Client: What surface does the binder cover on this target, a bacterial DSBA-like thioredoxin domain-containing protein?

The target is: MLRVVVYGDFNCPYSCLASSRVDVLLNAGSAQVEWRAVEHDLTIPATGQAVSGDLEVTLDREITEIRSLLRPGERFPIRRPPLRPNTRSAILAFAAAAPEHSDELRRALFAALWFDGRDTGARTVLDELGAPVTDHDPAGVAGAWRDAWLGLERVLVPMLVLPDGYVSRGLGALARLADLADLAPPSRDPA

The starting minibinder is: SEELEEKMKELFERLGEEFTPEMREELRKIEESDILREQFGYNDDFSESFLQDIFFYLKYLFGR

Predicted complex (target, then binder):
Amino acid sequence: MLRVVVYGDFNCPYSCLASSRVDVLLNAGSAQVEWRAVEHDLTIPATGQAVSGDLEVTLDREITEIRSLLRPGERFPIRRPPLRPNTRSAILAFAAAAPEHSDELRRALFAALWFDGRDTGARTVLDELGAPVTDHDPAGVAGAWRDAWLGLERVLVPMLVLPDGYVSRGLGALARLADLADLAPPSRDPA
Amino acid sequence: SEELEEKMKELFERLGEEFTPEMREELRKIEESDILREQFGYNDDFSESFLQDIFFYLKYLFGR
């Protein structure tokens, strides 16, 4: 059985697409996926960033690009959220989650932001998702994920690590996940 | 750029794969989009890992 590692951040729409494709892969029963949550932008205030001005433009362009990269039959109906959250608390909660609940929590955290527009940096939102809210990393799990991620060449999110140690990044990682999940190739013909 | 296109052509040839007109057009789109450039970690030194990320993306985008 194929065993892969994916690095992603809950406020990254490309990581959200990676998460969706990971779910297809897991549902097929063809792979084991270890999701490692990382905070890719340390400059976001604890209260998040309101989505306006340049950030609004950037997010609209990213969402438009993501929609153009969807495969035939792939459903990924994300919306631009009103706020870009600080993901530190969500990452700590995810790192503390019991292994049998980690996939469910990953889906919930991405959906809360990208489908429902909720601030996943807020304790009240994390509580409502059933996340094990914590303000530290006593087992060092999130720290270990970050150290491993920063040790890779040309770090960004998402990143995919294959069993042979090969690392794919960004759109390359998303393409490789589509292949592993056996998604139909994209159509370049008009509708 | 002409430099990136030539390096990609060399990589495809080295791996025994065809670098098609569709792939050339997509490479141009990558170079022209700030967002796409960021998602490959684009830099002007065109490292082997960078070129291989684009190769794999193009292969699966137009894949067989």

Consultant: It covers several helices, a strand and nearby loops, where the target's Leu171 lies among charged residues such as Arg61, Glu62, Arg154 and Arg169. The binder docks mainly through its third and fourth helices. All structures and binding changes here are computed, not measured.

Client: How does the binder fare with K29F, I35Y, F50L and Q52Y together?

Consultant: Predicted binding is weaker. In the starting binder, Ile35 rests against the target's Arg61 and Glu62, and Phe50 against Arg154. The mutant has no reliable placement, so no single edit can be blamed.

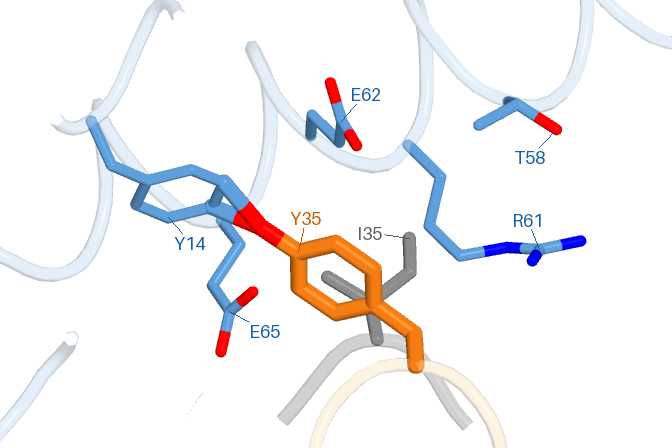
I35Y near the target's Tyr14, Arg61, Glu62 and Glu65, with the old side chain gray, the new orange and target residues blue. Only one of the repeated predictions is pictured each time, with dashes for its possible hydrogen bonds; a bond that most other predictions lack is treated as absent in the text.

Client: What about L36K, Q39M, D53E and Y60R?

Consultant: Computed binding goes down. These edits disturb packing on the target's Leu171, salt bridges to Arg154 and Arg169, and a hydrogen bond to Asp179. Any might matter, and the mutant's position is uncertain.

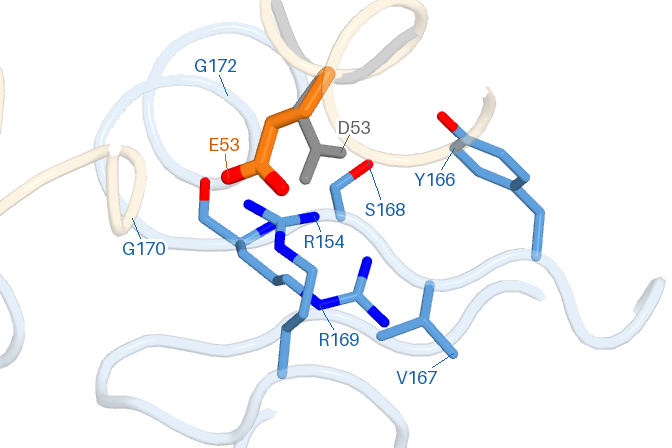
D53E, overlaid on the earlier pose, near the target's Arg154 and Arg169.

Client: And L36Y alone?

Consultant: That weakens predicted binding. The binder's Leu36 fits against the target's Glu65 and Leu171. No dependable pose emerges with tyrosine, whose ring may be too bulky there.

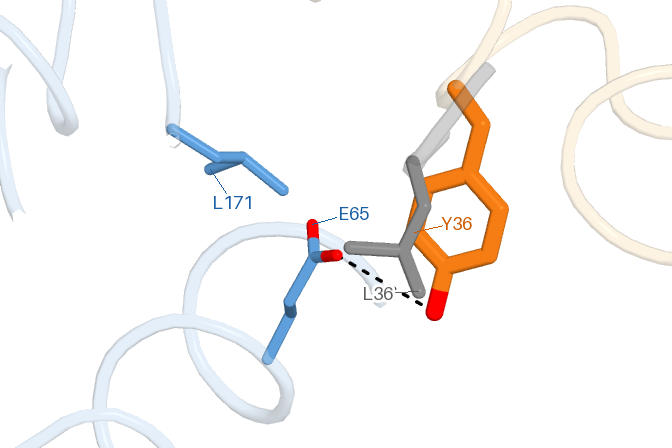
L36Y beside the target's Glu65 and Leu171.

Client: What does E38D do?

Consultant: Computed binding holds about level, so the start remains the incumbent. Shortening this third-helix side chain removes a close approach to the target's like-charged Glu62 and leaves it grazing Leu156. That repulsion apparently costs little.

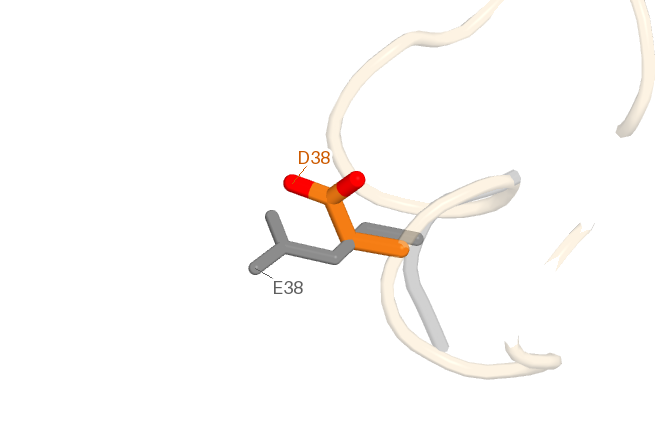
E38D, with no target residue near enough to draw.

Client: How about F40I?

Consultant: Predicted binding is much stronger, making this mutant the incumbent. Like phenylalanine, isoleucine packs on the target's Leu171 and hydrogen-bonds to Arg154 through its backbone. The binder's Gly41 gains a backbone bond to Arg154 and Asp53 bonds to Arg169's backbone, while Ser49 loses a bond to Arg154. The smaller side chain may let its neighbours settle better.

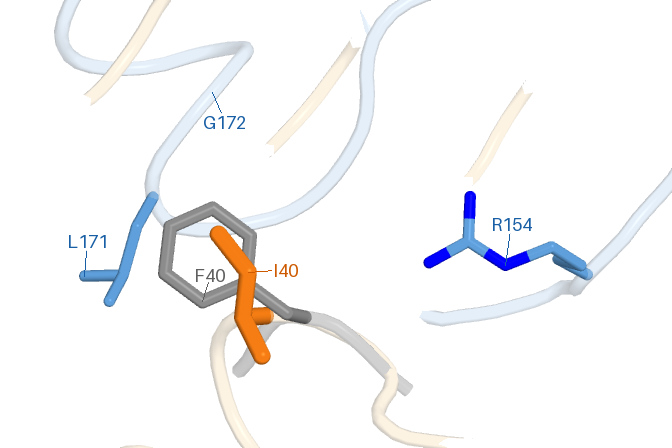
F40I with the target's Arg154, Leu171 and Gly172.

Client: And I40D?

Consultant: Computed binding falls sharply, with no trustworthy pose. A charged carboxylate is probably a poor substitute for hydrocarbon against the target's Leu171.

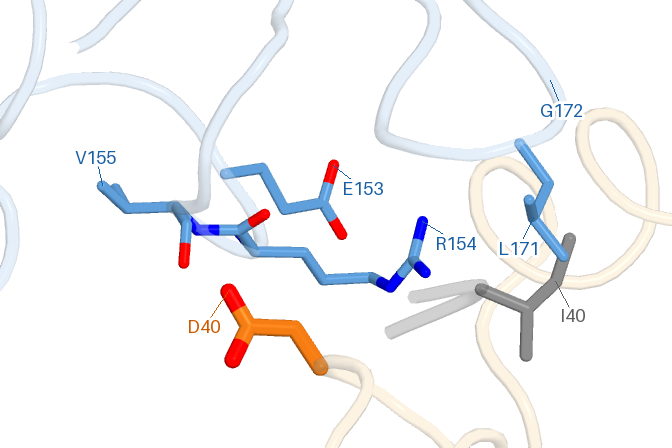
I40D, overlaid on the earlier pose, near the target's Arg154 and Leu171.

Client: What happens with D53F?

Consultant: The prediction is far weaker binding. The binder's Asp53, on the fourth helix, forms salt bridges with the target's Arg154 and Arg169 and bonds to the latter's backbone. Phenylalanine can do none of this, which may explain why the mutant finds no settled position.

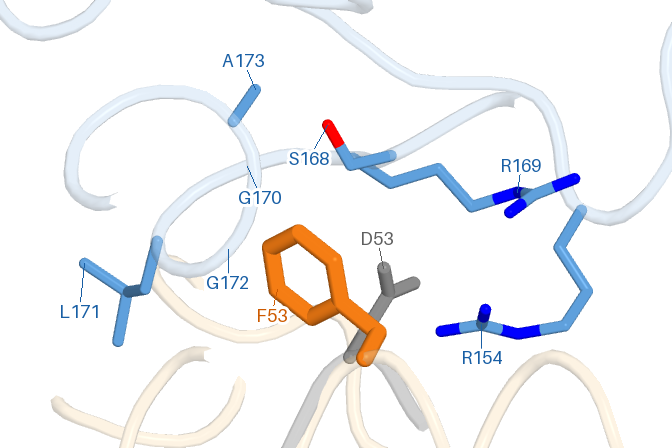
D53F, overlaid on the earlier pose, near the target's Arg154 and Arg169.

Client: What about S47Y?

Consultant: Computed binding drops steeply. The binder's loop serine only brushes the target's Glu153 and Arg154, whereas tyrosine presses on Arg154. Although contacts appear elsewhere, the binder's Ile40 and Ser49 lose backbone bonds to Arg154, and Asp53 loses its bridge to Arg169. The ring seems to disrupt this network.

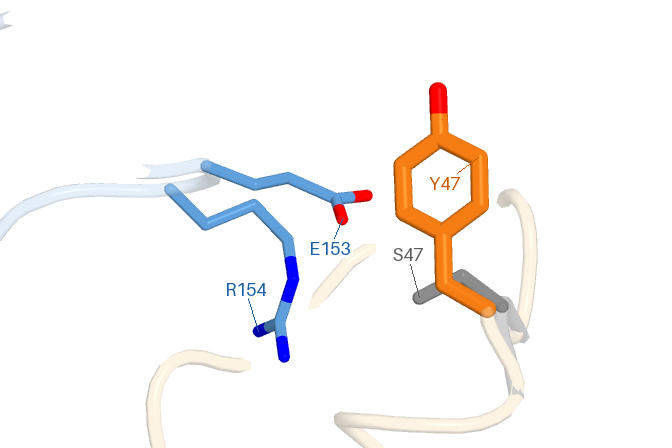
S47Y beside the target's Glu153 and Arg154.

Client: And D34S?

Consultant: Predicted binding is much weaker. The binder's Asp34, on the third helix, pairs with the target's Arg61, while the neutral serine makes no lasting contact. The binder's Ser49 also loses its backbone bond to Arg154. The charge pair probably helps anchor the helix.

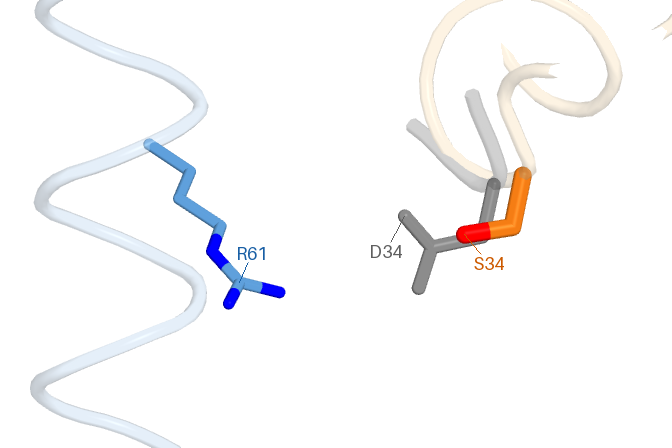
D34S near the target's Arg61.

Client: How do L15N, E38R, Q39A and I40F do together?

Consultant: Computed binding goes up, and this becomes the incumbent. The binder's Ala39 keeps glutamine's packing and backbone bond with the target's Leu171, and Phe40 makes the same contacts as isoleucine. Arg38 removes the like-charge pairing with the target's Glu62, while binder position 15 has no steady contact either way. Asp53's bridge to the target's Arg169 is lost. Credit cannot be divided here, but phenylalanine is evidently acceptable in this setting.

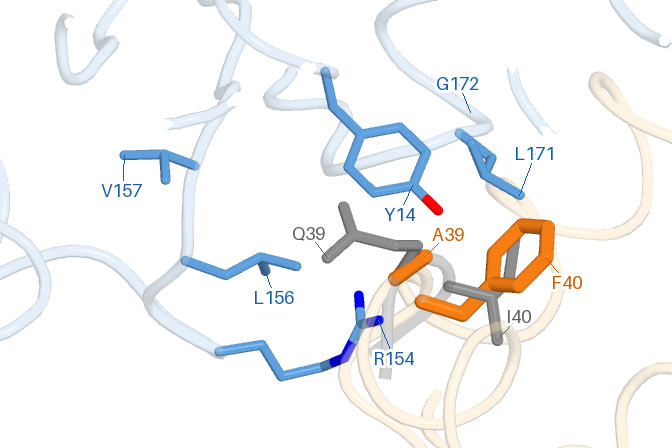
Q39A and I40F near the target's Tyr14, Arg154 and Leu171.

Client: What does N43D do?

Consultant: It strengthens predicted binding and takes over as the incumbent. This binder loop residue goes from skimming the target's Arg154 to packing against it, and the binder's Tyr60 gains a backbone bond to Arg71. Negative charge plausibly suits the arginine, though no salt bridge appears.

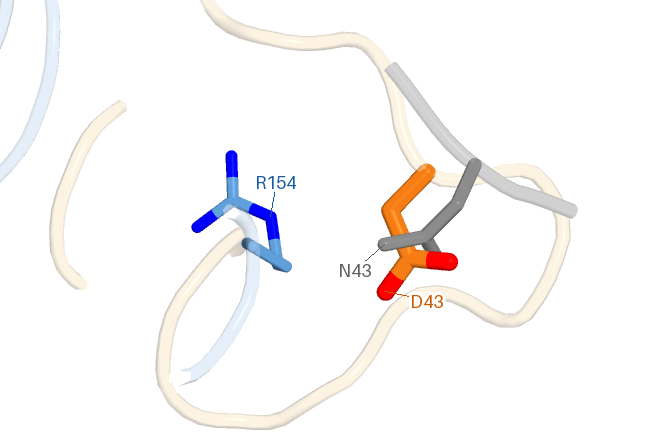
N43D beside the target's Arg154.

Client: What about A39S, S49D, D53L and F56L?

Consultant: Computed binding goes down a long way, and the pose is unreliable. In the incumbent, Ala39 touches the target's Tyr14 and Leu171, Ser49 and Asp53 bond to Arg154, and Phe56 lies on Ala175, Arg176 and Asp179. Removing Asp53's charge is a suspect, given D53F, but is not isolated here.

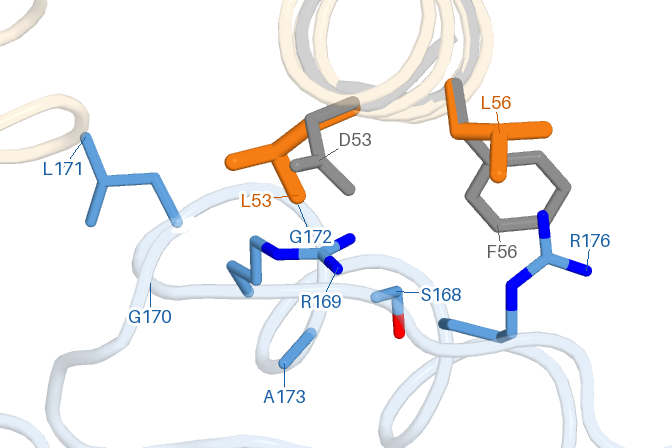
D53L and F56L, overlaid on the earlier pose, near the target's Arg169 and Arg176.

Client: And Y60N?

Consultant: Predicted binding is essentially unchanged, and the incumbent stays. On the fourth helix, the binder's Tyr60 contacts the target's Arg71, Ala178, Asp179 and Leu183. Asparagine hydrogen-bonds to Arg71 and packs on Ala175, which apparently serves about as well.

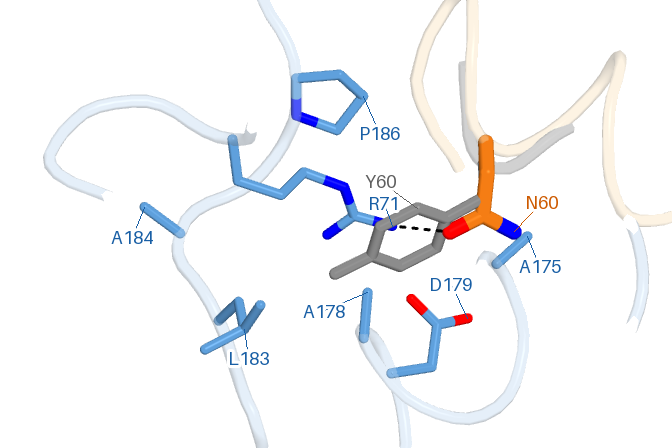
Y60N near the target's Arg71, Ala175, Ala178, Asp179 and Leu183.

Client: What does A39Q do?

Consultant: It leaves predicted binding far weaker. Both residues pack on the target's Tyr14 and Leu171 and bond to Leu171's backbone, and the binder's Asp53 even regains its bridge to Arg169. The contacts don't explain the drop. Still, this isolated reversal suggests that alanine contributed to the earlier combined gain.

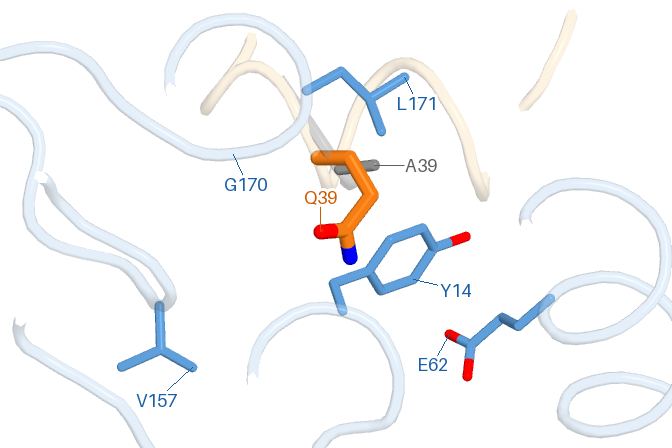
A39Q near the target's Tyr14, Glu62 and Leu171.

Client: And I35V, F50Y, D53E and F62M?

Consultant: Computed binding falls heavily, with no convincing placement. The edits alter packing on the target's Arg61, Glu62 and Arg154, the salt bridge to Arg154, and a glancing touch on Pro186. Each is chemically modest, and the culprit is unknown.

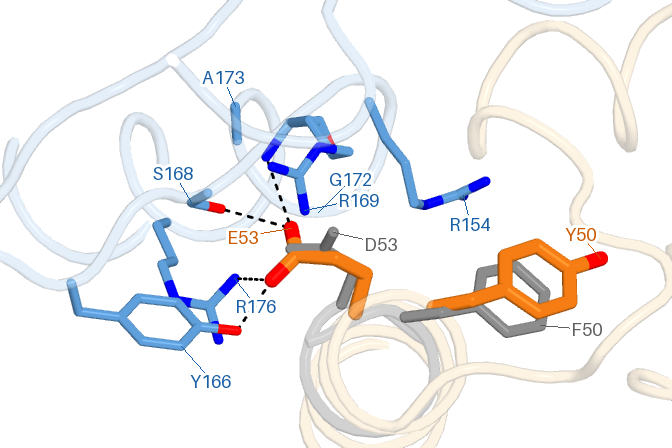
D53E and F50Y near the target's Arg154, Arg169 and Arg176.

Client: Which design comes out best?

Consultant: The N43D mutant, which also carries L15N, E38R and Q39A, with position 40 back to phenylalanine. Its modelled interface is confident, and its predicted binding is far stronger than the start's.

Its sequence is: SEELEEKMKELFERNGEEFTPEMREELRKIEESDILRRAFGYDDDFSESFLQDIFFYLKYLFGR

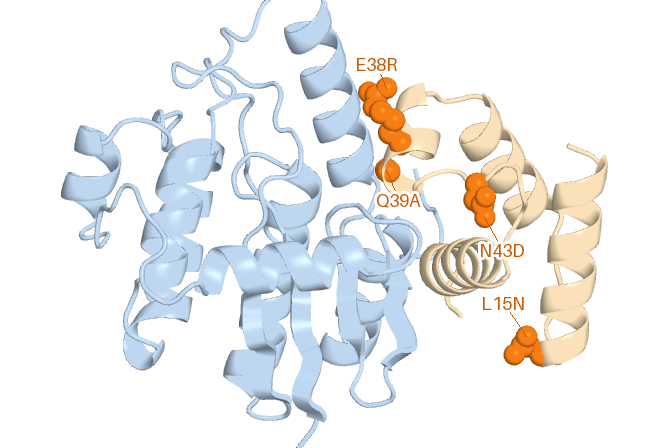
The final complex, with the target pale blue, the binder pale orange and side chains that differ from the start as orange spheres.

Client: So what does this target want from a binder?

Consultant: Around the target's Leu171, the predictions favor nonpolar binder side chains: leucine at 36, a small alanine at 39, and isoleucine or phenylalanine at 40, depending on the other residues. They also favor aspartates facing target arginines, with Asp34 at Arg61 and Asp43 and Asp53 at Arg154. The binder's Ile35, Phe50, Phe56 and Tyr57 supply further packing, though none is tested alone, while positions 38 and 60 allow some variation.

The predictions argue against tyrosine at binder positions 36 or 47, glutamine in place of Ala39, aspartate at 40, and removing the negative charge at 34 or 53.